# Nanobody replacements at a helical site on HXS53_08955

A lone phenylalanine sat among the aliphatic side chains, glutamines and charged residues of a mostly helical site on HXS53_08955, a DNA-binding protein from unclassified Theionarchaea. The binder was a nanobody of 117 residues.

Target sequence: MDDIEEIRRKKMEELKSQQEQEQASIQEEIQKQMVLKQILDPAARERLARIKMANPTYGEQIEAVLFQLLQSGRIKAKLTEETFKQLIRQVFGSKKKDFHIERR

Starting nanobody: QLQLVESGGGLVQAGGSMRLSCAASGSISGYTMGWHRQAPGKQRELVAAISGGSAIYDDSVKGRFTISRDNTKNTVYLQMNSLKVEDTAVYYCARASKTVGFNWSYWGQGTQVTVSS

Modelled complex:
Amino acid sequence: MDDIEEIRRKKMEELKSQQEQEQASIQEEIQKQMVLKQILDPAARERLARIKMANPTYGEQIEAVLFQLLQSGRIKAKLTEETFKQLIRQVFGSKKKDFHIERR
Amino acid sequence: QLQLVESGGGLVQAGGSMRLSCAASGSISGYTMGWHRQAPGKQRELVAAISGGSAIYDDSVKGRFTISRDNTKNTVYLQMNSLKVEDTAVYYCARASKTVGFNWSYWGQGTQVTVSS
């Protein structure tokens, strides 16, 4: 087998792997939005979207908490924006996103 | 090592009903379980999931499909009512890991659902 055919084969496998990873990421995001639509009212979803835009890491932490509450059966009804804000304060209020918490 | 086996698929007329079952070889308690479907030439999509007693549905099936489970029998169900031709697909049962998010780790072989007009 000549070296040119091997280089082409490896490149095609790399491109296929990249496409598969992108597809998996798209499906994960679609499924995440299905869950958020089920457990957050529209105003709460908009607030989470704004939080993720301003601070993606914090937004992901909030999503992780929501999924944990869902899996443990603690979300009984769709969260309103006000209830969502209260949840954020109760869970993350002592976890300041400034340097004070991170330096302990 | 967990095995998931779907059953209950077949041919049904539009407007009809069908119930799919997914028997698990091990415990499904505490896990998120889901039904996915794949129509010819399309990507597999999540149809319904059940997590902690809460059911989650794709908009295309909400109000028509109901996911449920019986943890004592390690079985998940999908009741499909008011079936449409566009519901024609192979339906797969899956179990997600206990980690945050849907991370589907185990899949069944699939069962064909065909809805005729």

Every structure and every effect on binding described here was computed, and none was measured. Numbering is sequential along each chain and follows no antibody scheme. Each candidate was made from the incumbent, the best design at that point, and compared with it.

## I56→W and W104→P

The binder's I56, in CDR2, lay against target M34, V35 and Q38, while W104, in CDR3, hydrogen-bonded to target Q31. The model suggested that the two replacements left affinity far lower. No reliable pose emerged. Crowding by tryptophan or loss of the hydrogen bond could have been responsible.

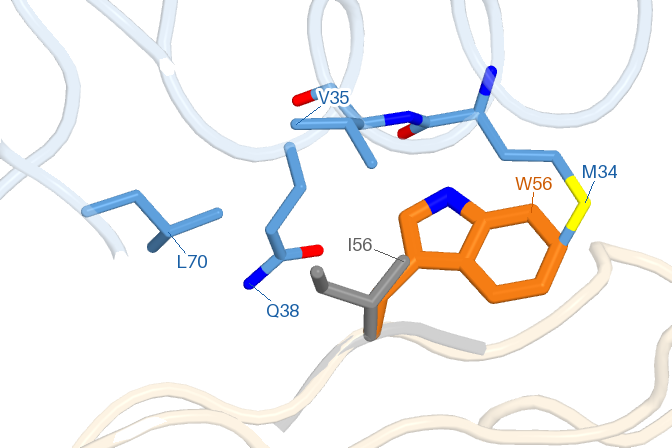
I56→W laid onto the incumbent's pose, with the old side chain gray, the new one orange and target M34, V35, Q38 and L70 blue. Throughout, dashed lines are the polar contacts of just the one model drawn; some don't hold up in repeat predictions, and the text doesn't count them.

## G101→N

G101, in CDR3, only grazed the target's phenylalanine, F67. With asparagine there, the binder was predicted to bind much worse. Its placement became uncertain, perhaps because a polar amide was a poor partner for an aromatic surface.

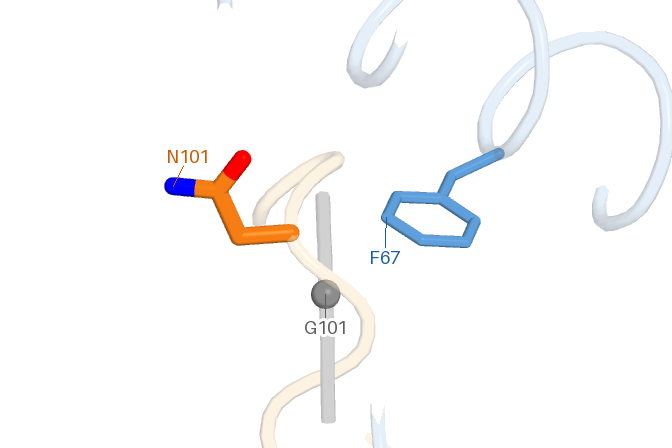
G101→N beside target F67.

## T32→S and I56→Y

T32, in CDR1, brushed target Q71, and I56 rested on target M34, V35 and Q38. Against the incumbent, this pair sharply lowered computed affinity. The complex could not be modelled with confidence. A ring may have been too bulky at 56, though neither replacement was tested alone.

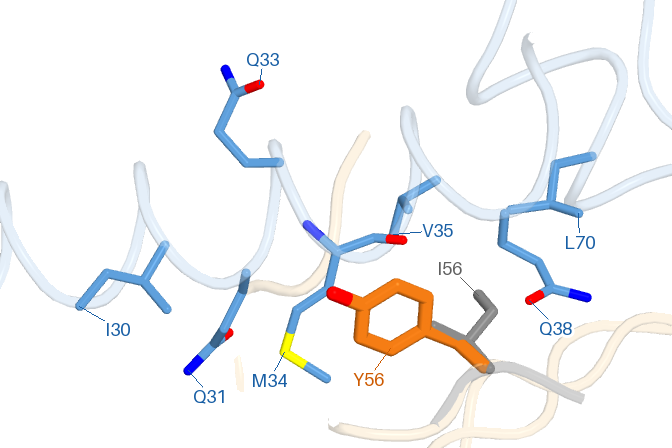
I56→Y laid onto the incumbent's pose, among target residues including M34, V35 and Q38.

## F102→Y

F102, in CDR3, leaned on target V35. In the prediction, tyrosine seemed to diminish affinity greatly. No dependable pose remained, possibly because the added hydroxyl would have been buried without a partner.

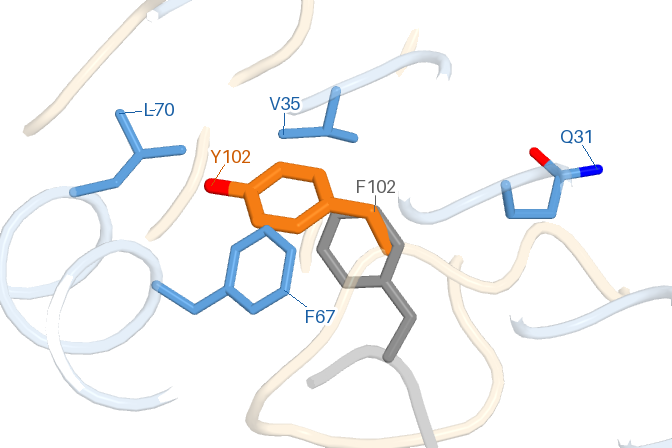
F102→Y with target Q31, V35, F67 and L70.

## A55→T and V100→G

The backbone of A55, in CDR2, hydrogen-bonded to target Q38, and V100, in CDR3, met target A64. The doubly replaced binder lost predicted affinity. Its pose was unresolved. Branching at 55 or a looser loop at 100 might have explained the loss.

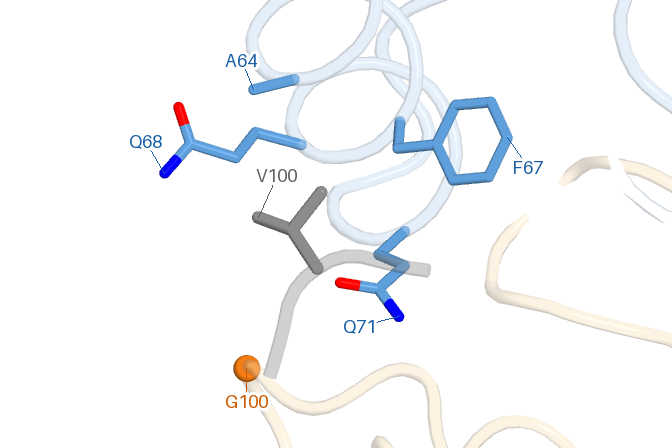
V100→G laid onto the incumbent's pose, near target A64, F67, Q68 and Q71.

## G52→M

G52, in CDR2, skimmed target L70, Q71 and G73. The model indicated that methionine left affinity far below the incumbent's. It found no convincing arrangement, which suggested that a long side chain was hard to accommodate here.

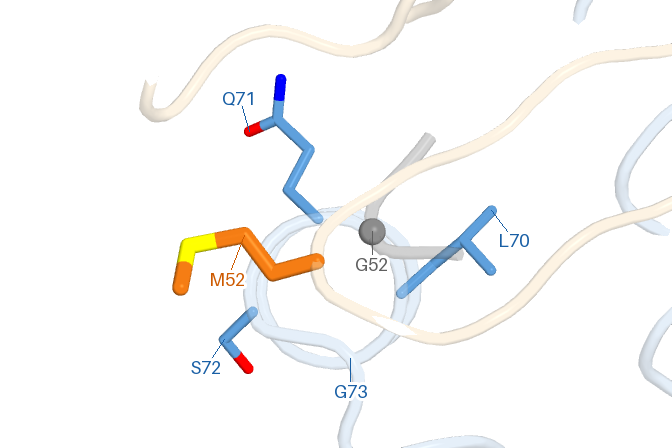
G52→M with target L70, Q71, S72 and G73.

## G52→T

Threonine put a short, branched side chain in place of the same glycine, beside target L70, Q71 and G73. This binder ended up with much worse predicted binding. It too lacked a settled pose, so length was probably not the whole problem, and glycine's backbone freedom may have mattered.

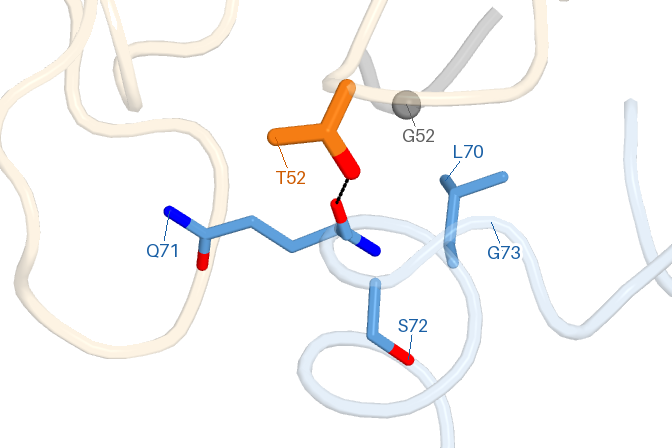
G52→T with target L70, Q71, S72 and G73.

## G52→L and W104→Y

This candidate replaced both the glycine bordering target L70, Q71 and G73 and the tryptophan bonded to target Q31. Relative to the incumbent, modelled affinity fell steeply. No trustworthy contacts could be read. The result resembled those of the other replacements at 52, but tyrosine could also have contributed.

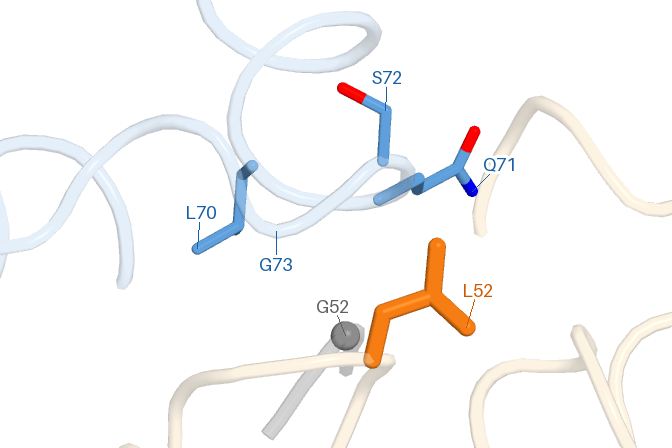
G52→L laid onto the incumbent's pose, by target L70, Q71, S72 and G73.

## K98→S

K98, in CDR3, made only marginal contact with target Q71. Serine appeared to weaken predicted affinity severely. The pose became uncertain, and so faint an original contact did not explain the loss.

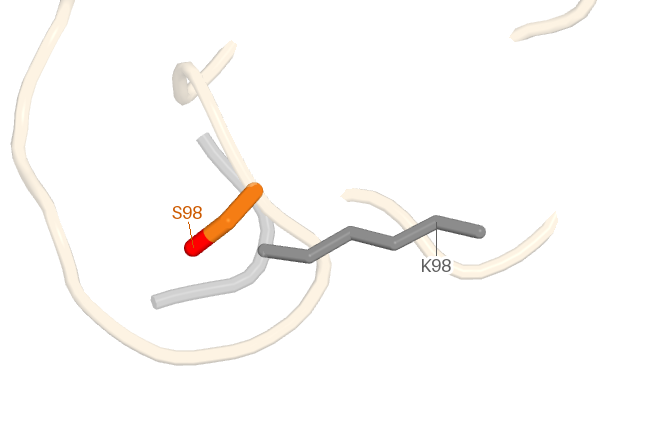
K98→S laid onto the incumbent's pose, with no target residue close enough to draw.

## G101→M

Methionine replaced the CDR3 glycine that grazed target F67. This variant gained a great deal of predicted affinity and became the incumbent.

M101 nestled against target V35, F67, L70 and Q71, and the neighbouring F102 gained contact with target Q31 and K32. The backbone bond from A55 to target Q38 disappeared, as did the contact of V100 with target A64. A flexible, nonpolar side chain probably covered a hydrophobic patch that glycine left open and asparagine matched poorly, outweighing those losses.

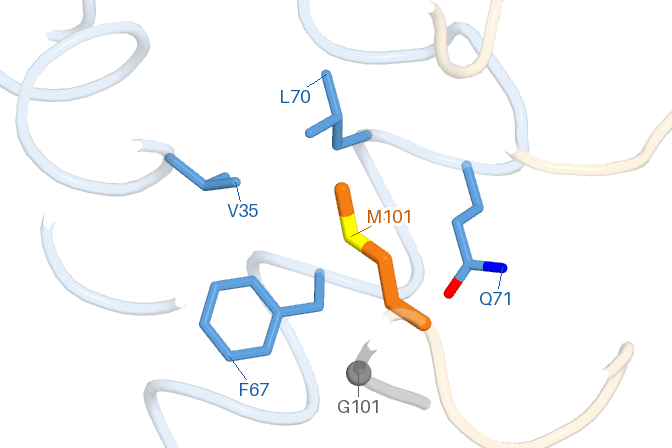
G101→M with target V35, F67, L70 and Q71.

## M101→P

Proline replaced the methionine that spanned target V35, F67, L70 and Q71. The model suggested that this left affinity much lower. No credible pose was found. Proline likely lacked the reach to cover the patch and may also have distorted the loop.

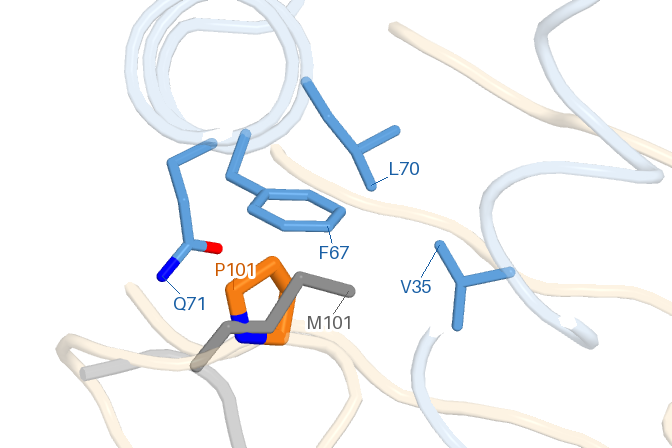
M101→P with target V35, F67, L70 and Q71.

## W104→V

In the incumbent, W104 still hydrogen-bonded to target Q31. With valine instead, the binder was expected to bind worse. V104 made no lasting contact, although F102 picked up target E28. The loss plausibly reflected the missing indole and its hydrogen bond.

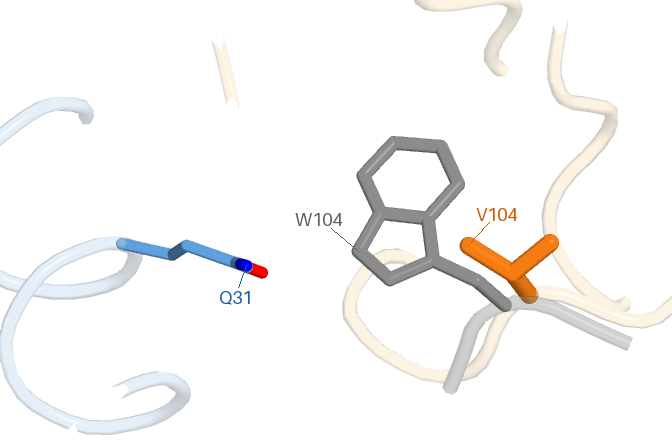
W104→V beside target Q31.

## G52→Y

With M101 in place, tyrosine replaced the glycine that skimmed target L70, Q71 and G73. Compared with the incumbent, it lowered predicted affinity. Y52 lay against target S72 and G73, but those contacts apparently did not repay the loss of glycine's compactness or flexibility.

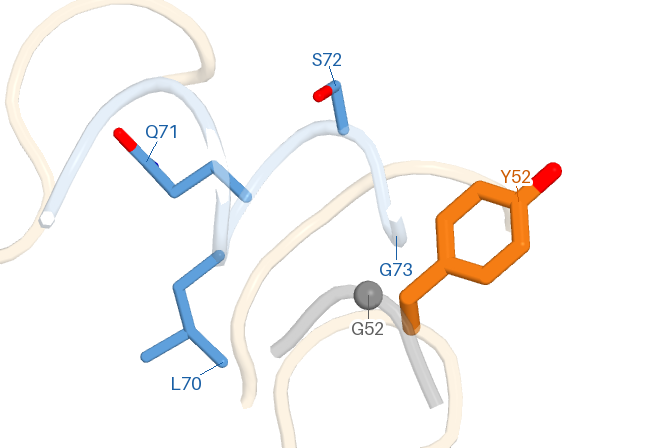
G52→Y with target L70, Q71, S72 and G73.

## I56→A and F102→S

I56 contacted target M34, V35 and Q38, while F102 now lay across target Q31, K32, V35 and F67. Shortening both seemed to diminish modelled affinity drastically. The binder had no well-defined placement, probably because much nonpolar surface had gone, though each replacement's share was unknown.

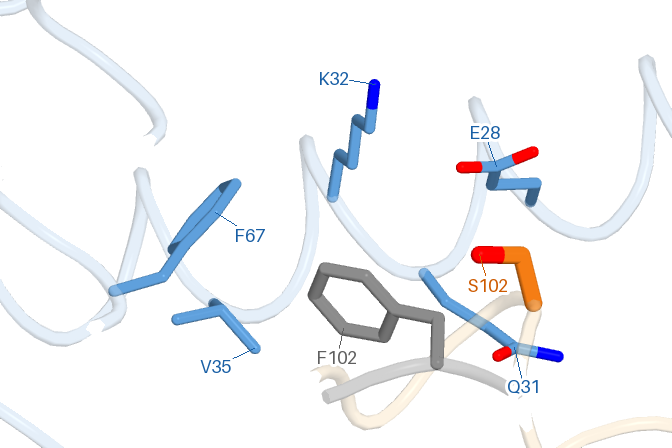
F102→S laid onto the incumbent's pose, with target E28, Q31, K32, V35 and F67.

## A55→S and D58→H

In CDR2, A55 lightly touched target Q38, and D58 just reached target M34. The variant with both replacements gained predicted affinity and was carried forward.

S55 remained at the fringe of target Q38, H58 settled against target M34, and the binder's T32 formed a hydrogen bond to target Q71. A histidine ring may have suited methionine better than a carboxylate did, but the gain could be assigned only to the pair.

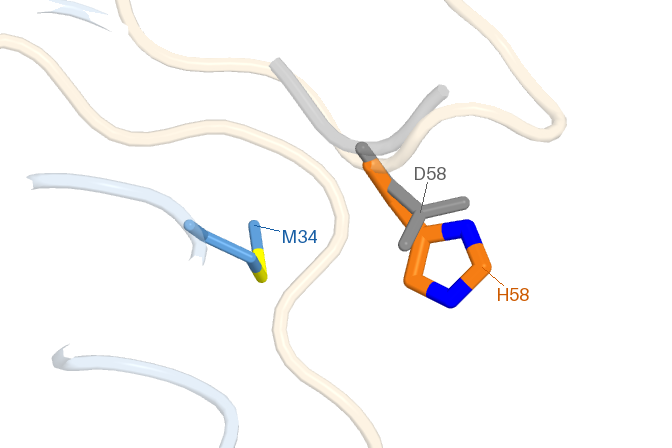
D58→H beside target M34.

## S51→Y and F102→E

S51, in CDR2, sat against target L70, and F102 contacted target E28, Q31, K32, V35 and F67. The model put this candidate's affinity far below the incumbent's. It gave no reliable pose. Tyrosine may have crowded target L70, or glutamate may have been unwelcome beside nonpolar residues and the target's acidic E28.

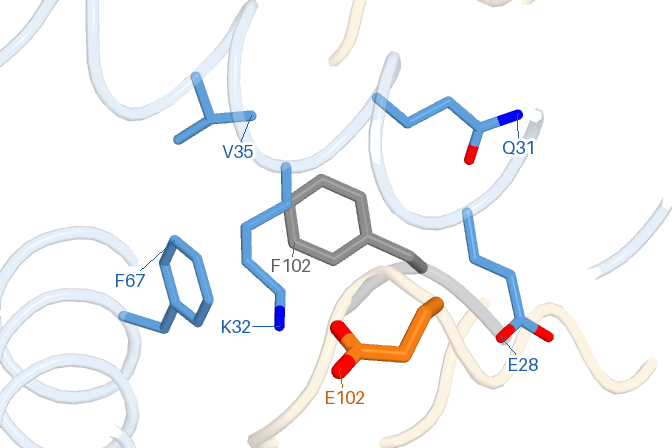
F102→E with target E28, Q31, K32, V35 and F67.

## V100→S

V100 had no persistent contact with the target in the incumbent. With serine there, the binder ended up binding better in the prediction, and the replacement was kept.

S100 only brushed target Q71, and the hydrogen bond from T32 to that residue was lost, so the contacts did not explain the gain. A small polar residue may simply have suited a position with little packing to do.

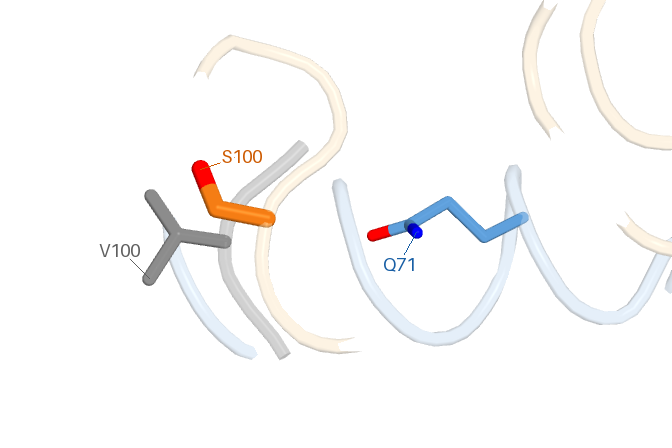
V100→S beside target Q71.

## The design with A55→S, D58→H, V100→S and G101→M

The best design carried these four replacements. Its predicted binding was far better than that of the starting nanobody, and its interface was modelled with confidence.

Final nanobody: QLQLVESGGGLVQAGGSMRLSCAASGSISGYTMGWHRQAPGKQRELVAAISGGSSIYHDSVKGRFTISRDNTKNTVYLQMNSLKVEDTAVYYCARASKTSMFNWSYWGQGTQVTVSS

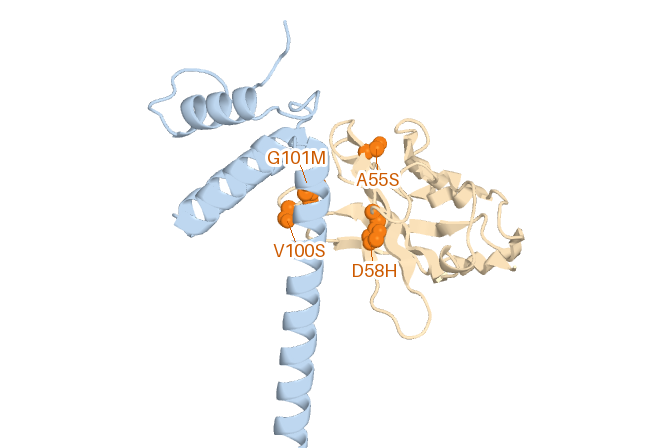
The whole final complex, with the target pale blue, the binder pale orange and the side chains that differ from the start as orange spheres.

## What the target wanted from a binder

The predictions favored nonpolar coverage of target V35, F67 and L70 by CDR3. Methionine at binder position 101 gave the clearest gain, and phenylalanine at 102 extended the contact toward target E28, Q31 and K32. Tryptophan was preferred at 104, where it hydrogen-bonded to target Q31.

Around this core, the favored binder kept an aliphatic I56 against target M34, V35 and Q38, a small S51 against target L70, and glycine at 52. H58 on target M34 was favored together with S55, while S100 and K98 were preferred for reasons the contacts left unclear. In the framework, L46 met target Q31 and M34, and D59 formed a salt bridge with target K37, though neither position was varied.

The predictions argued against asparagine or proline at 101, tyrosine at 102, valine at 104, serine at 98 and every side chain tried at 52. Aromatics or alanine at 56, tyrosine at 51, and serine or glutamate at 102 also fared badly, but only in paired replacements, which made them less certain warnings.